Edits to a nanobody modelled against cofilin

The target is cofilin from Phanerochaetaceae: MSSGVSVADECITVYQELMRRRHKYVVFGLNAQFTEIVVLKKSEEQDYEVFLKEFPPDQCRWAVYDLEYSTDDGGKRNKVVFVYWSPGNSSVKQRMVYSASSNTFKARLGVALEVQGNDEDDLEFVNGESPCLPTYDKI

The starting nanobody, numbered sequentially along its chain, is: QVQLQESGGGLVQAGGSLRLSCAVSGITISKNNMYWYRQAPGKQRELVAIIMPSGSPLYADSAKGRFTISRDNTKNTVYLQMDNLKPEDTAVYYCNATADDEEYWGQGTQVTVSS

Co-folded model of the target and the binder:
Amino acid sequence: MSSGVSVADECITVYQELMRRRHKYVVFGLNAQFTEIVVLKKSEEQDYEVFLKEFPPDQCRWAVYDLEYSTDDGGKRNKVVFVYWSPGNSSVKQRMVYSASSNTFKARLGVALEVQGNDEDDLEFVNGESPCLPTYDKI
Amino acid sequence: QVQLQESGGGLVQAGGSLRLSCAVSGITISKNNMYWYRQAPGKQRELVAIIMPSGSPLYADSAKGRFTISRDNTKNTVYLQMDNLKPEDTAVYYCNATADDEEYWGQGTQVTVSS
Repeated sequence: MSSGVSVADECITVYQELMRRRHKYVVFGLNAQFTEIVVLKKSEEQDYEVFLKEFPPDQCRWAVYDLEYSTDDGGKRNKVVFVYWSPGNSSVKQRMVYSASSNTFKARLGVALEVQGNDEDDLEFVNGESPCLPTYDKI
Repeated sequence: QVQLQESGGGLVQAGGSLRLSCAVSGITISKNNMYWYRQAPGKQRELVAIIMPSGSPLYADSAKGRFTISRDNTKNTVYLQMDNLKPEDTAVYYCNATADDEEYWGQGTQVTVSS
């Protein structure tokens, strides 16, 4: 597994701000030279449909989203979801570099739950569909 | 000025090996992604391999297991070792980099693999 590109310090800082509920979601991508992962956007917007618009059909992206949900036991819970967006219309270069960098990036952030999206349908799980892994339904 | 100069191409029998070199001036190869592309006659140019600033390589599916990208940072030179060559590897091979919103290409070196 290659180590991928470097991760800008701001990515770590902004992720920690999200963990403290200072952001609803953060979008990341590569700089213009494809040498470093950088923050592209941070947002307080609560509407999941606005978040879905951050994923263009011809560009790769990463994101973290602070998902709030209710459980049958009466609690409200939060779960941070890491999104790796890798659409088929993106260039081979983009997909190769993003794919190679994803594991290192996840490790630097410390995320546990990942969703990979190749088209819009892959990201619909939050709109009432079960999580990709059954164990998340019990949280 | 940024210059990329490929060399090492030639005619080789199937199953053989070649090592391509890309001598680079004007940019530092250890601070940029460096790329090898190839273009066969009548085909679109396709990505073959990347070497990232960390030194980590990435390969297209057509190159995995047969090609090795490497570099010598003291000579500012990138290499592509090509082993077990096949006739379908016949193409012009290009070195490529992007720096400061500008894309740079070498003039290419011809690789011809005979059956």

All structures and binding outcomes here come from computation, and none has been measured.

The first trial is M52->Y + P53->L + L58->M, all in the binder's CDR2. M52 rests against target G4, P53 against target T35, and L58 against the target's helical M96, V97 and A100. The variant's predicted engagement fades sharply. No reliable pose emerges, and the loss cannot be assigned to one edit.

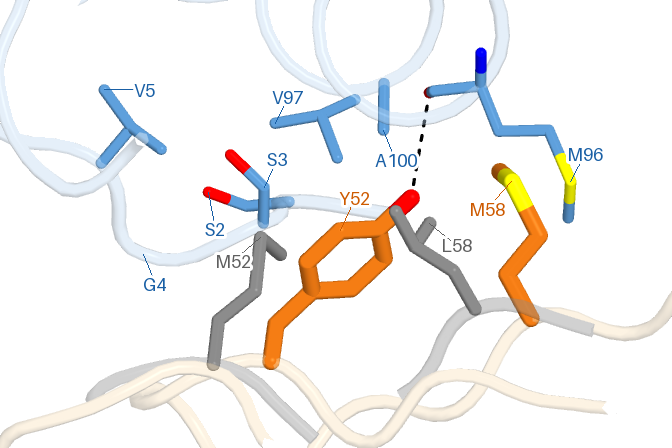
M52->Y and L58->M near target G4, M96, V97 and A100, with old side chains gray, new ones orange and target residues blue. Throughout, dashed lines are the polar contacts of just the one model drawn; the text counts only contacts that most of the models share.

L58->G + Y59->M changes the leucine on that helix and a tyrosine that only grazes target M96. Judged against the starting design, the modelled hold is far looser. The binder has no dependable placement, plausibly because glycine leaves the hydrophobic patch uncovered.

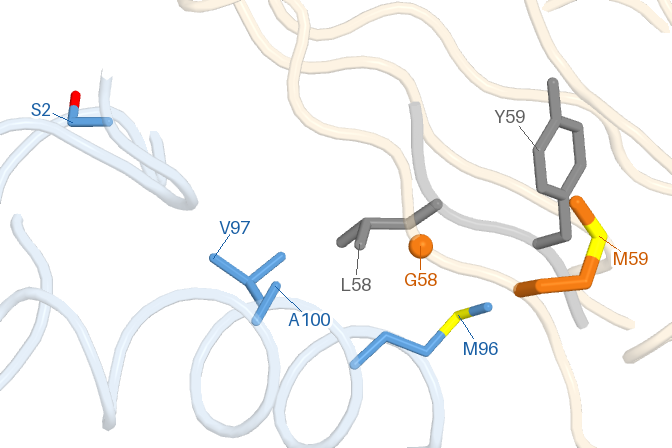
L58->G and Y59->M beside target S2, M96, V97 and A100.

N33->T + P53->T replaces a CDR1 asparagine that hydrogen-bonds to the backbone of target F34, and the proline against target T35. The pair reduces predicted binding. The threonines preserve both interactions, so the contacts do not explain the decline.

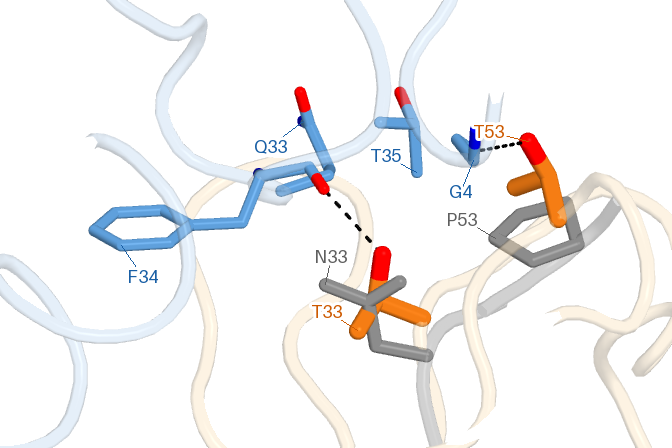
N33->T and P53->T beside target G4, Q33, F34 and T35.

In M52->L + S56->T + Y59->M, the methionine lies on target G4, the serine brushes target S2 and S3, and the tyrosine brushes target M96. Together the edits make predicted binding stronger, and all three carry forward. L52 packs against target V5 as well as G4, while T56 and M59 make only light contact. Leucine may fit the target's N-terminal segment more snugly, though its contribution is not isolated.

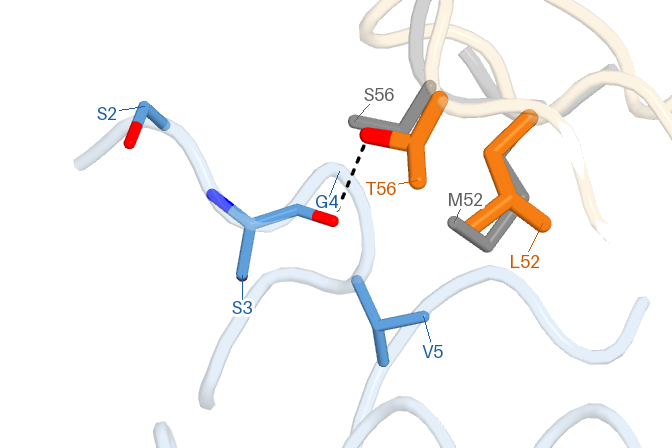
M52->L and S56->T beside target S2, S3, G4 and V5.

S54->D + L58->M alters a CDR2 serine at the edge of target G4 and the leucine on the helix. Predicted affinity is severely compromised relative to the best design so far. No credible pose results. Either the added charge or the loss of leucine's branched shape could be responsible.

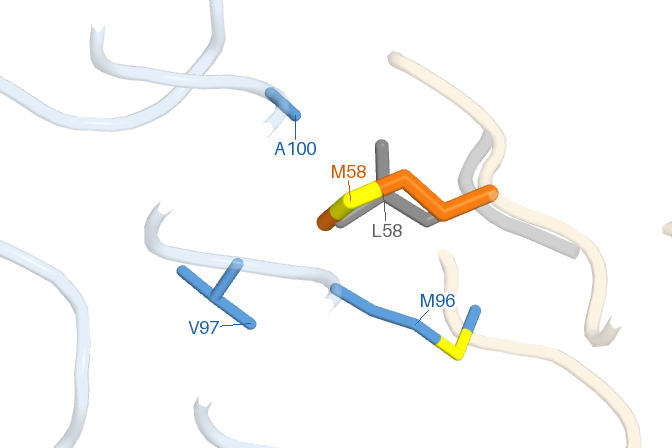
L58->M beside target M96, V97 and A100.

Y35->Q + T56->N + M59->V replaces a CDR1 tyrosine lying against target K93 and two residues that skim target S2 to G4 and M96, respectively. Engagement likely drops steeply. The complex is not reliably placed. Losing the ring against lysine's aliphatic stem is a possible cause, since the other two contacts are marginal.

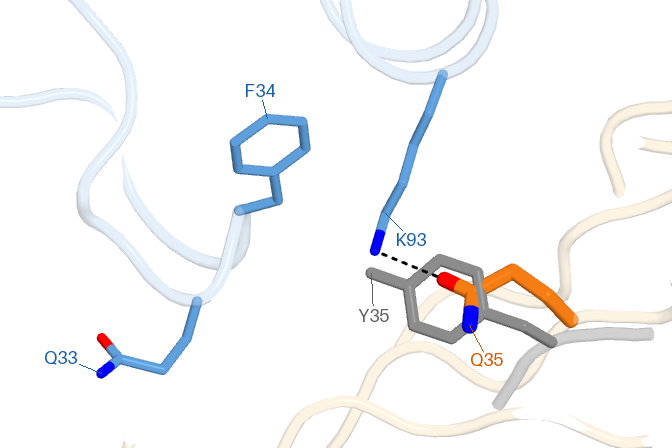
Y35->Q beside target Q33, F34 and K93.

N33->Y changes only the asparagine, which now hydrogen-bonds to the backbone of target Q33 and F34. Against the best design so far, the computed hold is much looser. No convincing pose remains, suggesting that a bulky ring cannot replace a small amide so close to the target's main chain.

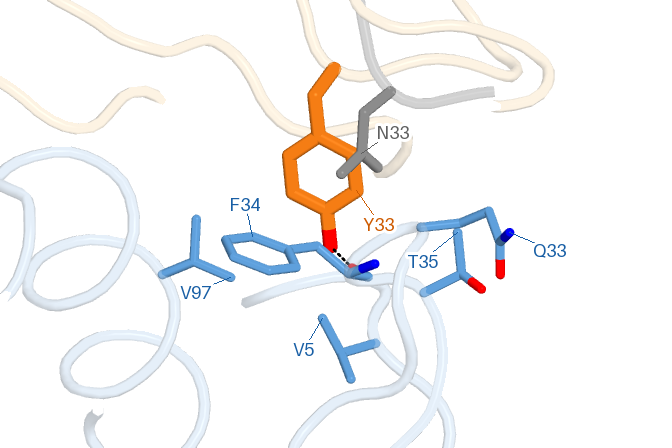
N33->Y among target V5, Q33, F34, T35 and V97.

P53->R + T56->L replaces two lightly engaged residues, the proline near target T35 and the threonine near target S2 to G4. The pair improves predicted binding and joins the best design so far. R53 hydrogen-bonds to target S6 and the backbone of T35, and also packs against T35. L56 grazes the same N-terminal residues plus target A100, while framework L47 loses its packing on target M96. Arginine's reach and hydrogen-bond donors offer the likeliest explanation, although it is not tested alone.

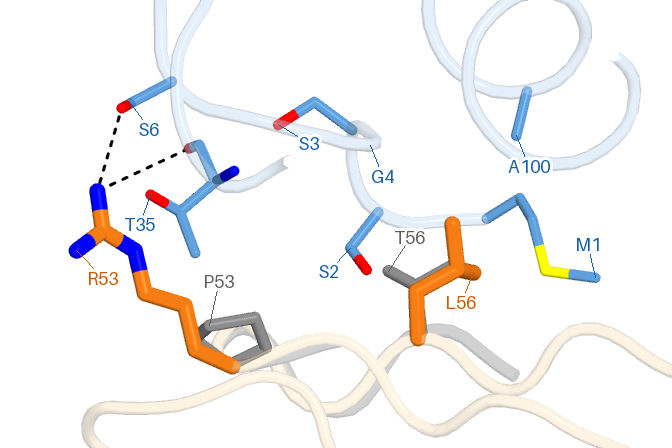
P53->R and T56->L beside target M1 to G4, S6, T35 and A100.

N33->F + L58->A removes the amide bonded to the backbone of target Q33 and F34 and shortens the side chain covering target M96, V97 and A100. This makes modelled binding far weaker. There is no trustworthy pose. Phenylalanine has no side-chain hydrogen bonds to offer and alanine covers little surface, so either could account for it.

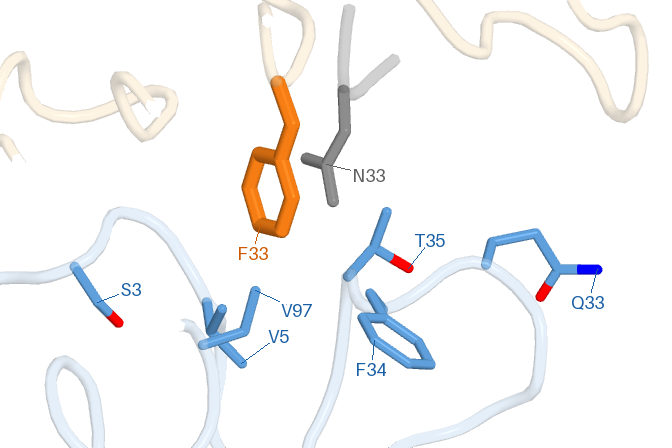
N33->F among target S3, V5, Q33, F34, T35 and V97.

Y35->W enlarges the ring that lies against target K93. Predicted affinity falls greatly. W35 still packs against K93, so the contacts give no clear reason, though the larger indole may fit less well.

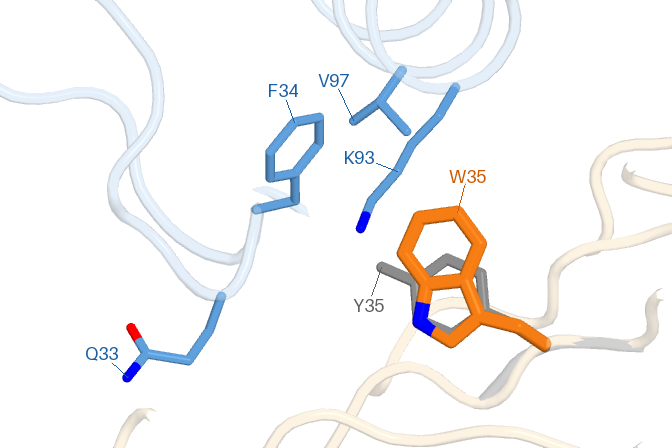
Y35->W beside target Q33, F34, K93 and V97.

S54->D + L56->E + D101->E places acidic residues at three positions. S54 now hydrogen-bonds to the backbone of target G4, L56 skims target S2 to G4 and A100, and D101 in CDR3 hydrogen-bonds to target Q33. Predicted engagement fades markedly. The binder adopts a different pose, in which D54 has no stable contact, E56 forms a salt bridge with target R95, and E101 grazes target A107 and V111. The salt bridge apparently cannot make up for the original interactions.

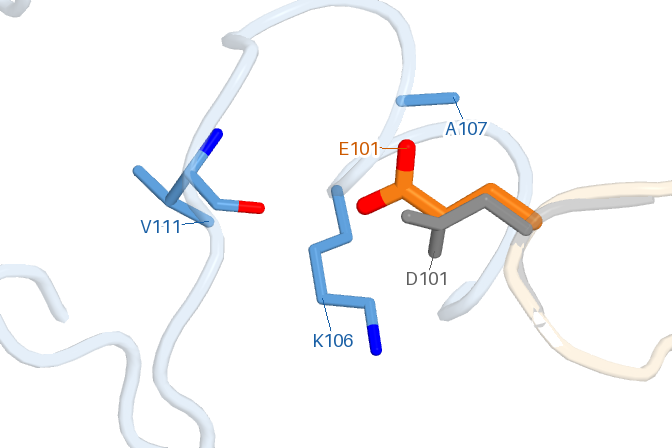
D101->E near target K106, A107 and V111, with the earlier binder superimposed on this variant's pose.

L58->G + D101->Y strips the side chain from the target's M96, V97 and A100 patch and replaces the aspartate bonded to target Q33. The modelled hold is far looser than that of the best design so far. No dependable pose forms. Every replacement of L58 has accompanied a large predicted loss, which suggests that leucine matters, though none is tested singly.

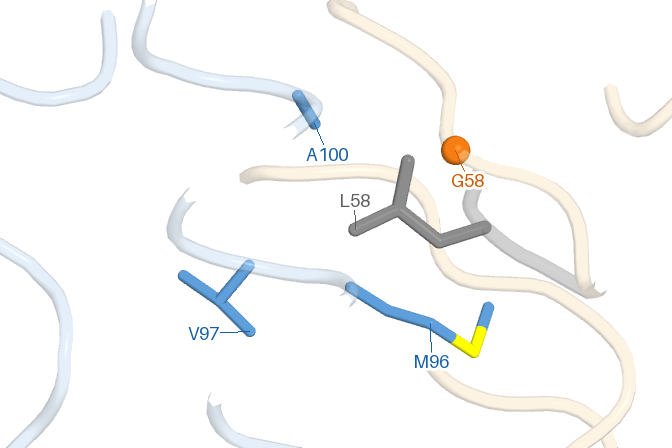
L58->G beside target M96, V97 and A100.

N33->S + S54->G + L56->F changes the asparagine bonded to the backbone of target Q33 and F34, the serine bonded to that of target G4, and the leucine skimming the target's N-terminus. The combination greatly reduces predicted binding. Its placement is uncertain. Serine may be too short at position 33 or phenylalanine too bulky at 56, but the effects cannot be separated here.

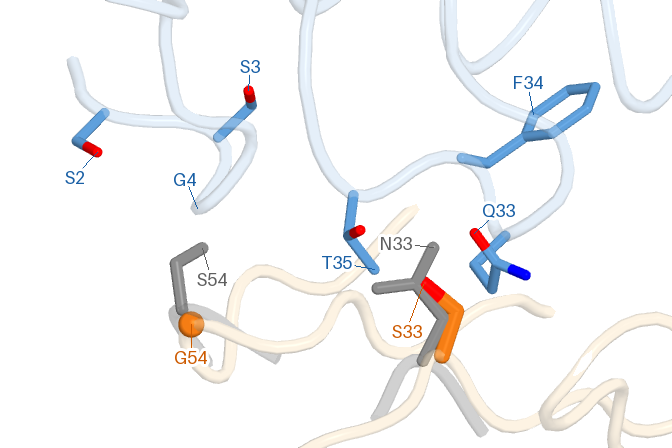
N33->S and S54->G near target S2 to G4 and Q33 to T35.

S54->G alone removes the serine side chain bonded to the backbone of target G4. It makes predicted binding stronger and is carried forward. G54 forms backbone-to-backbone hydrogen bonds with target S2 and S3. Binder R53 gains packing and a hydrogen bond at target G4, L52 shifts from target G4 to S3, and L58 loses its packing on target V97. Glycine probably lets the two main chains approach more closely. The previous trial's loss therefore likely stems from its other edits.

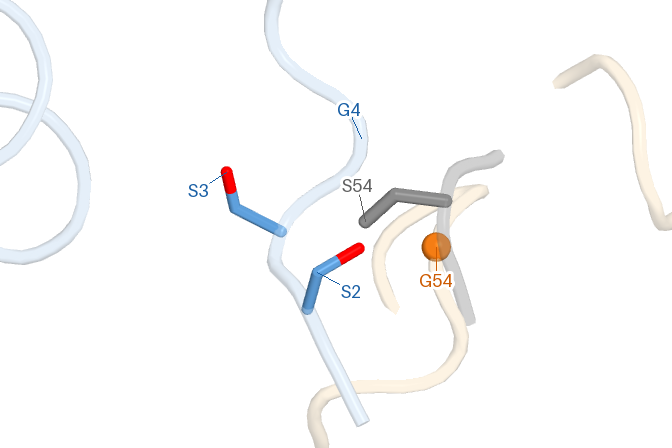
S54->G beside target S2, S3 and G4.

L52->F + R53->K + G55->S alters the leucine on target S3 and V97, the arginine bonded to target G4, S6 and T35, and a glycine paired with the backbone of target S2. Predicted affinity is heavily compromised. F52 packs against target G4, V5 and V97, but K53 retains only packing on target T35, and S55 has no steady contact. Binder G54 loses its bond to target S2, and packing shifts around target V92 and M96. The lost hydrogen bonds probably outweigh the new packing.

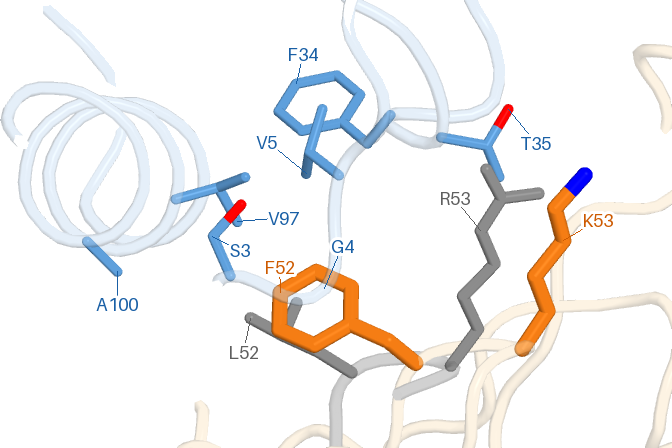
L52->F and R53->K near target S3 to V5, F34, T35, V97 and A100.

The best design overall carries M52->L + P53->R + S54->G + S56->L + Y59->M. It is predicted to bind far better than the start, with a confidently modelled interface: QVQLQESGGGLVQAGGSLRLSCAVSGITISKNNMYWYRQAPGKQRELVAIILRGGLPLMADSAKGRFTISRDNTKNTVYLQMDNLKPEDTAVYYCNATADDEEYWGQGTQVTVSS

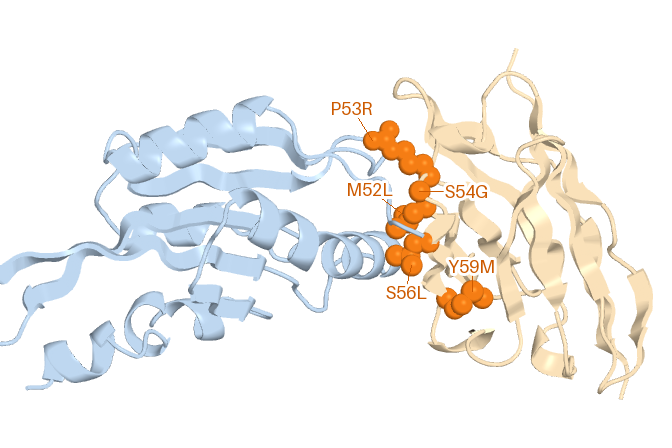
The final complex, with the target pale blue, the binder pale orange and side chains that differ from the start as orange spheres.

The predictions favor a CDR2 that lies close along the target's N-terminus. Binder G54, G55 and L56 pair with the backbone of target S2, G54 also with S3, and binder P57 rests on target M1. At binder position 53, arginine suits the hydrogen-bond partners at target G4, S6 and T35. The neighboring target loop favors compact polar side chains, with binder N33 bonding to the backbone of target Q33 and F34, and binder D101 and T98 meeting Q33. The target helix from V92 to A100 favors the aliphatic binder residues L47, I50, L52 and L58, with binder Y35 against target K93. The predictions argue against an aromatic residue at binder position 33 and tryptophan at 35. On evidence from combined edits only, they also disfavor replacing L58, aromatic residues at 52, and acidic residues at 54 and 56.